The target is a DUF4926 domain-containing protein from an unclassified Okeania, and the sequence may cover just one of its domains.

Target sequence: MPYITSIEQIGLEKGEQIGIVKSSKESIITVLETRFENVPTNIVDAVNQIDNIKSLKQLTKTAVLIDYLESFADLLPHK

Starting nanobody, numbered sequentially along the chain: DVQLVESGGGLVQPGGSLRLSCAASESISGIKQMAWYRQGPGEQRELVAVILAGDYTVYADSVKGRFTISRDNAKNMVYLLMSNLRPEDTAVYYCNRGRNSPWGQGTQVTVSS

In silico complex, binder last:
């Protein structure tokens, strides 16, 4: 088949976004675990609730640069 | 230990602007993280803004687009430029390197209608 239907293209784009979100969450947690060894479950849970790709990209850079895990926690949404 | 002294607070009308200053007792050029926190009446202290290595900045959602953190290593100063102030921004503002540093006296910001 030489062409992708509109429905198939929407599905591919949605799948790509889901993959980016999942990979970004995993990268953030991996960086934090590498730097701070133990990451509390409340931080992991809060990161996993973020679906905005722009926010996750900012948090990835923050995870690399932040000096204190408590400061990273302070930047996460509170419930 | 680096001593940090906050100043620049005051009474301002909603929609107004203020610039807070944080004077360091020694060079901050080797300090990778500087932050502003605030504590409102009856509230816990919360992070407002942080400036990291390479002048990378991160803000609490409640102040994004209204507040700007910056630093001047030559003057050993950290700033918080606050614009479009709201009554809910009323708090004592503290400069700190993170929650693991001693807190200063802070500077009171009051936004009243």

All structures and binding effects described here are computed predictions, not measurements.

## Design 1

Substituting Q33D, V50Y, V58M and R97V in the starting nanobody is expected to hurt binding greatly. Binder Q33, in CDR1, originally hydrogen-bonds to target S71 and the backbone of D67, while the CDR2 valines V50 and V58 lie against target L75. Aspartate may be repelled by D67, and the larger side chains may crowd L75. The variant has no reliable predicted pose, however, and the starting design remains the lead.

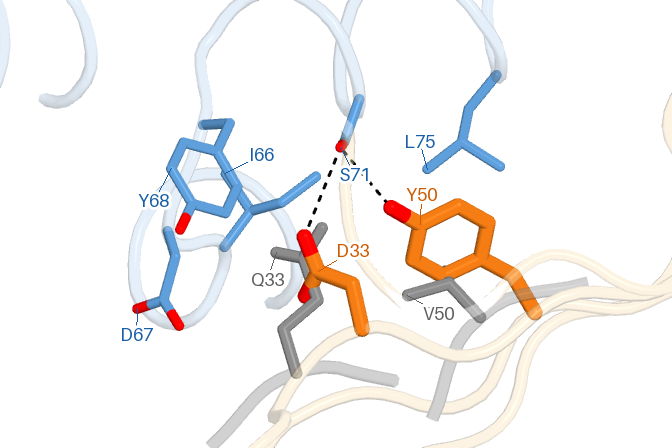
Binder Q33D and V50Y near target I66, D67, S71 and L75, with old side chains in gray, new ones in orange and target residues in blue. The close-ups each come from a single predicted structure, whose polar contacts are dashed; the discussion ignores those that don't recur across predictions.

## Design 2

L52R, Y59W, R99Q and N100W together are expected to hurt considerably. The design gives up the nonpolar contact of binder L52 with target L65 and I66, and the salt bridge from R99 in CDR3 to target D74. Binder Y59 and N100 had little or no contact to lose. The first two losses are thus plausible causes, though the new complex cannot be modelled with confidence.

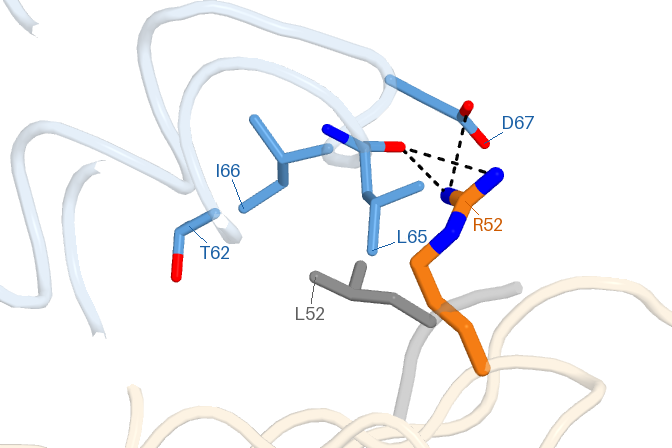
Binder L52R beside target T62, L65, I66 and D67.

## Design 3

With K32G, Q33L, A53P and R99G, the expected effect is again to hurt binding badly, and the pose is uncertain. Leucine cannot make the side-chain hydrogen bonds of binder Q33, and glycine cannot replace the R99 salt bridge to target D74. Binder K32 and A53 only graze the target, but glycine and proline could alter the shapes of their loops.

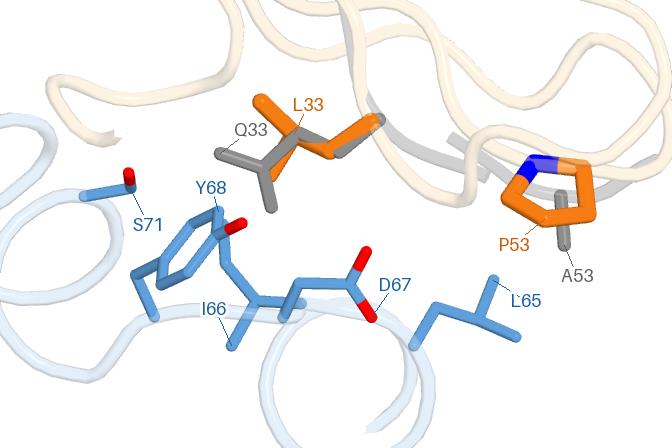
Binder Q33L and A53P, laid onto the earlier design's pose, near target L65, I66, D67 and S71.

## Design 4

The combination of K32R, Q33R, V50F and Y56N is expected to hurt markedly. In the lead, binder Y56 of CDR2 rests against target K61 and L65 and hydrogen-bonds to the backbone of target Q58. Asparagine offers much less surface, while arginine at 33 and phenylalanine at 50 add bulk at existing contacts. Without a dependable pose, none of these can be singled out.

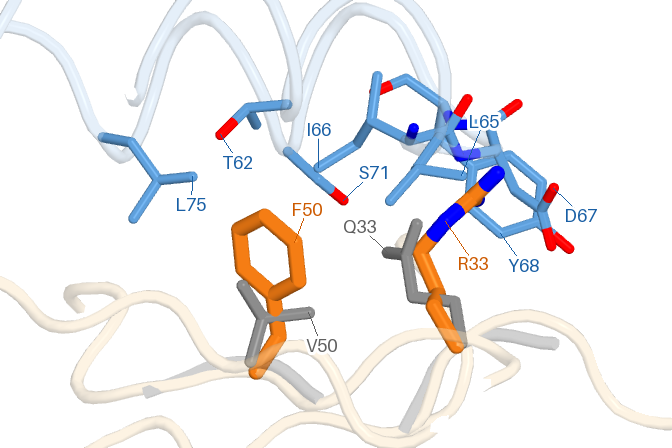
Binder Q33R and V50F, laid onto the earlier design's pose, near target I66, D67, S71 and L75.

## Design 5

Y56W, V58L, Y59L and R97L are expected to hurt, though less severely than the preceding sets. Binder positions 56 and 58 stay largely nonpolar but grow, which may spoil their fit against target K61, L65 and L75. Binder Y59 and R97 had almost no contact with the target. The variant's placement is unresolved, so this explanation is tentative.

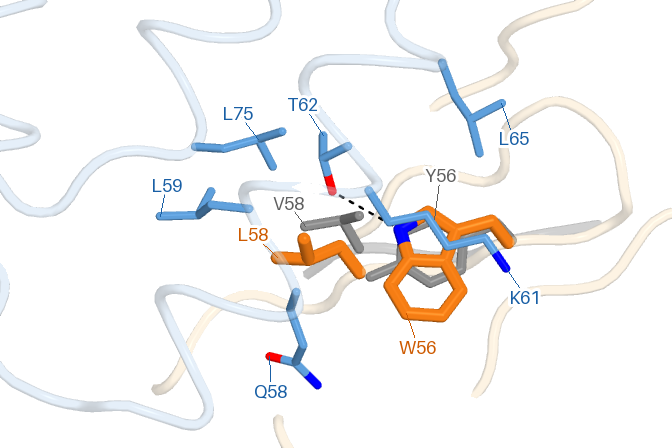
Binder Y56W and V58L among target Q58, K61, T62, L65 and L75.

## Design 6

The single CDR3 substitution G98N is expected to help. Binder G98 only brushes target Y68 and S71, whereas asparagine supplies a side chain that settles against Y68. The hydrogen bond from binder framework residue Y37 to target D74 disappears, so the added contact appears to outweigh that loss. This design becomes the current lead, carrying N98 forward.

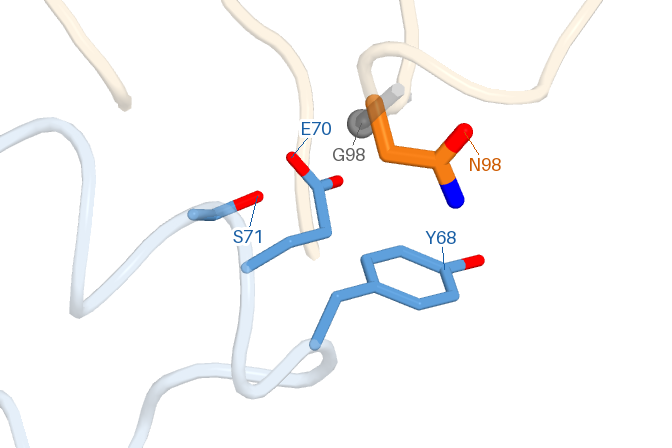
Binder G98N near target Y68, E70 and S71.

## Design 7

Adding K32R, Y56F, V58N and N100G to the current lead is expected to help further. Binder K32 scarcely reached target D67, but arginine lies against it and forms a salt bridge, despite coming close to the like charge of target R35.

In CDR2, F56 gives up the tyrosine's hydrogen bond but spreads its contact across target Q58, K61, T62 and L65. Binder N58 keeps the contact with target L75, also meets target Q58, and hydrogen-bonds to T62. Nearby, binder L52 now reaches T62, and the backbone of binder T57 hydrogen-bonds to target Q58. N100G removes only a marginal contact with target E70.

A closer fit of CDR2 to the target's helical surface and the new salt bridge may both contribute. All four substitutions are carried forward in the new lead.

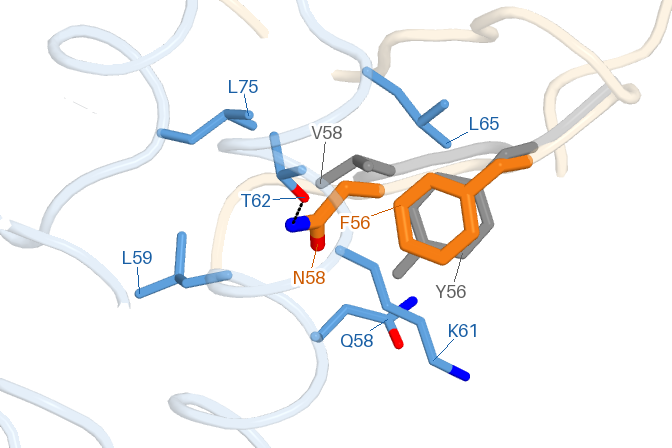
Binder Y56F and V58N among target Q58, K61, T62, L65 and L75.

## Design 8

V50T, L52F, Y59D and N98D are expected to hurt substantially relative to the current lead. Binder T50 loses the valine's contact with target L75, while F52 touches the same residues as leucine and position 59 remains peripheral. Binder N98, which in the lead both touches and hydrogen-bonds to target Y68, becomes an aspartate that loses these interactions and sits near the negative target D67.

Binder Q33 also loses its contacts with D67 and Y68. New framework contacts, from binder L47 to target S71 and D74 and from A60 to L75, apparently do not compensate.

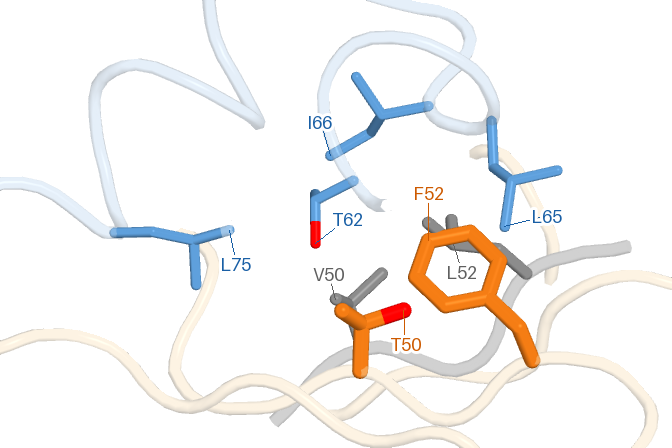
Binder L52F and V50T near target T62, L65, I66 and L75.

## Design 9

On its own, F56S is expected to hurt a great deal. The binder's phenylalanine covers target Q58, K61, T62 and L65, but serine makes only glancing contact with Q58 and L65. This suggests that the patch needs a broad side chain able to bury its nonpolar surface.

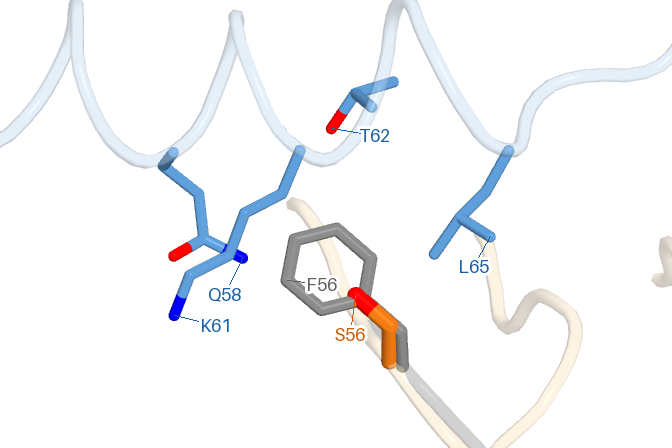
Binder F56S facing target Q58, K61, T62 and L65.

## Design 10

For V50L, L52R, N58L and N98S, the expectation is that binding is hurt severely. Leucine at binder position 58 cannot hydrogen-bond to target T62, arginine at 52 brings charge to target L65 and I66, and serine at 98 may be too short to engage target Y68. No trustworthy pose emerges to separate these possibilities.

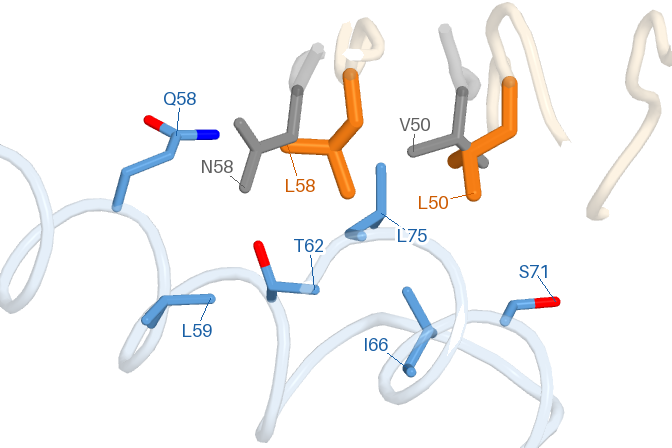
Binder N58L and V50L near target Q58, T62, I66 and L75.

## Design 11

Introducing L52I, F56Y, Y59K and G100K is expected to hurt heavily. The first two are conservative changes at binder residues that contact target T62 and L65, and tyrosine at 56 was compatible with the starting interface. The lysines replace residues with little or no target contact. The old contacts do not explain so large a loss, and the new pose is uncertain.

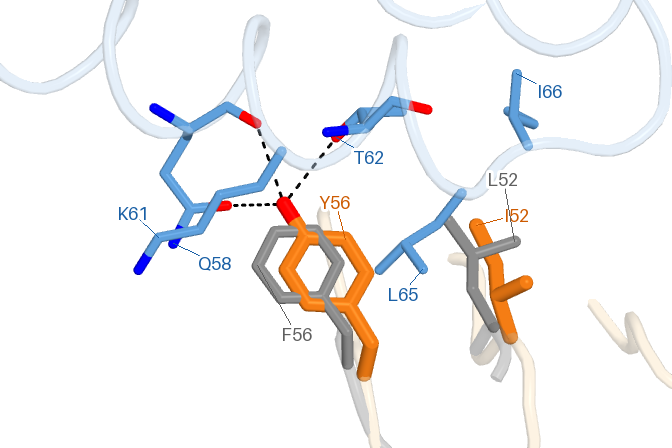
Binder F56Y and L52I near target Q58, K61, T62, L65 and I66.

## Design 12

R32Y alone is expected to hurt strongly. Binder R32 forms a salt bridge with target D67, which the uncharged tyrosine hardly reaches. The substitution also removes the like-charge approach to target R35, so the pairing with D67 appears to be worth more than that repulsion costs.

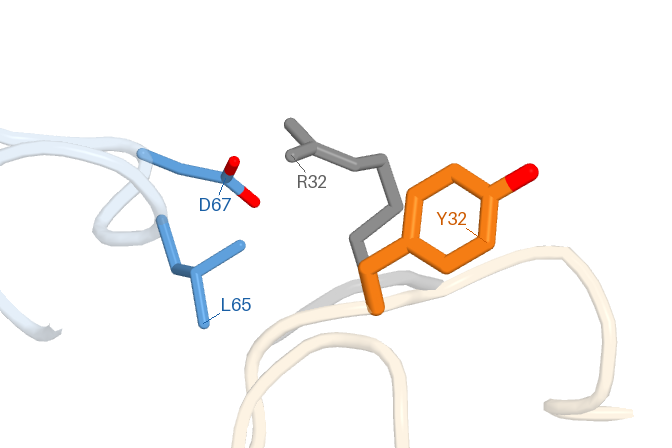
Binder R32Y beside target L65 and D67.

## Design 13

Together, A53S, F56L, N58W and R99L are expected to hurt by a wide margin. The design shrinks binder F56 and replaces the N58 hydrogen bond to target T62 with a bulky ring. It also removes binder R99, which in the lead lies against target E70 and pairs with D74. Leucine seems a poor match for that acidic surface, but the pose is too doubtful to assign a cause.

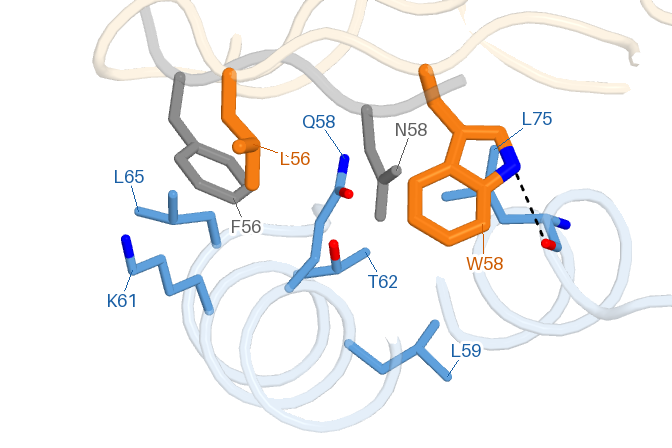
Binder F56L and N58W among target Q58, K61, T62, L65 and L75.

## Design 14

The lone substitution N58I is expected to hurt sharply. Isoleucine touches target T62 and L75, but it cannot make the asparagine's hydrogen bond to T62, and both it and binder F56 lose contact with target Q58. Binder R99 gains some contact with target D74, evidently too little to offset this. The site seems to favor a polar amide, even though it borders a leucine.

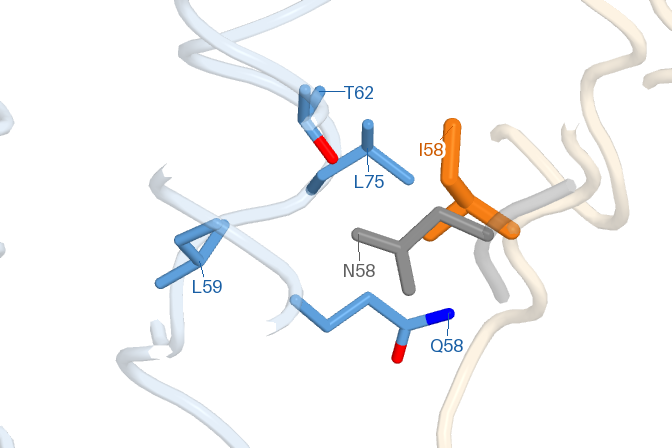
Binder N58I near target Q58, L59, T62 and L75.

## Design 15

R32D, Q33K, T57S and N58S are expected to hurt binding greatly, and the complex is poorly defined. Aspartate at binder position 32 would face target D67 with a like charge where there was a salt bridge. Lysine may not reproduce the hydrogen bonds of binder Q33, and serine at 58 may fall short of target T62. Binder T57 bonds through its backbone, which serine could in principle preserve.

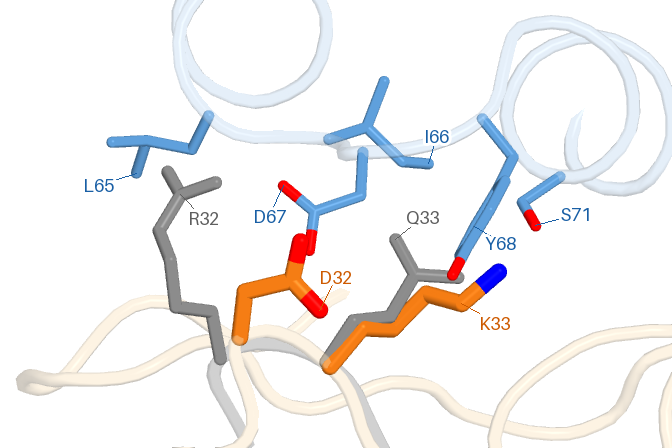
Binder Q33K and R32D, laid onto the earlier design's pose, near target I66, D67, Y68 and S71.

## Design 16

Made by itself, L52R is expected to hurt considerably. Binder L52 sits against target T62, L65 and I66, a largely nonpolar patch that probably accommodates a long, charged side chain poorly. No convincing pose is found for the variant. The same substitution may have contributed to the losses in designs 2 and 10.

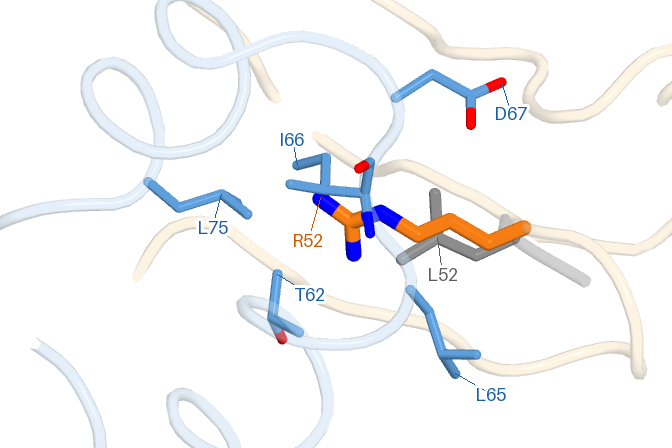
Binder L52R, laid onto the earlier design's pose, near target T62, L65, I66 and L75.

## The overall lead

Design 7 is the best overall, carrying K32R, Y56F, V58N, G98N and N100G. It is predicted to bind far better than the starting nanobody, with moderate confidence in the modelled interface.

Final sequence: DVQLVESGGGLVQPGGSLRLSCAASESISGIRQMAWYRQGPGEQRELVAVILAGDFTNYADSVKGRFTISRDNAKNMVYLLMSNLRPEDTAVYYCNRNRGSPWGQGTQVTVSS

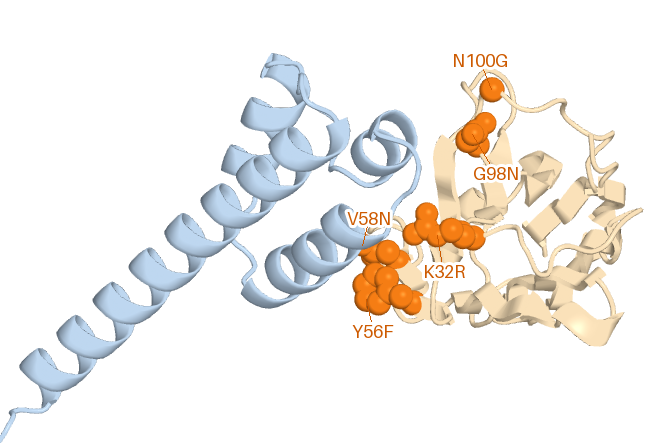
The whole final complex, with the target in pale blue, the binder in pale orange and the side chains that differ from the start as orange spheres.

## What the predictions favor

On the target surface from Q58 to I66, the predictions favor a broad aromatic side chain at binder position 56, a nonpolar leucine at 52, and an asparagine at 58 that hydrogen-bonds to target T62. Around target D67 and Y68, they favor arginine at binder position 32 for a salt bridge and asparagine at 98 for contact with the tyrosine. Each of these preferences is supported by a single substitution.

The lead also retains binder Q33 for hydrogen bonds to target D67 and S71, R99 for the salt bridge to D74, and the nonpolar L47 and V50 against L75. These were changed only in combinations, or not at all, so their individual importance is less certain.

The predictions argue against a small polar residue at binder position 56, arginine at 52, a nonpolar replacement for N58, and loss of the positive charge at 32. More tentatively, they disfavor acidic side chains near target D67.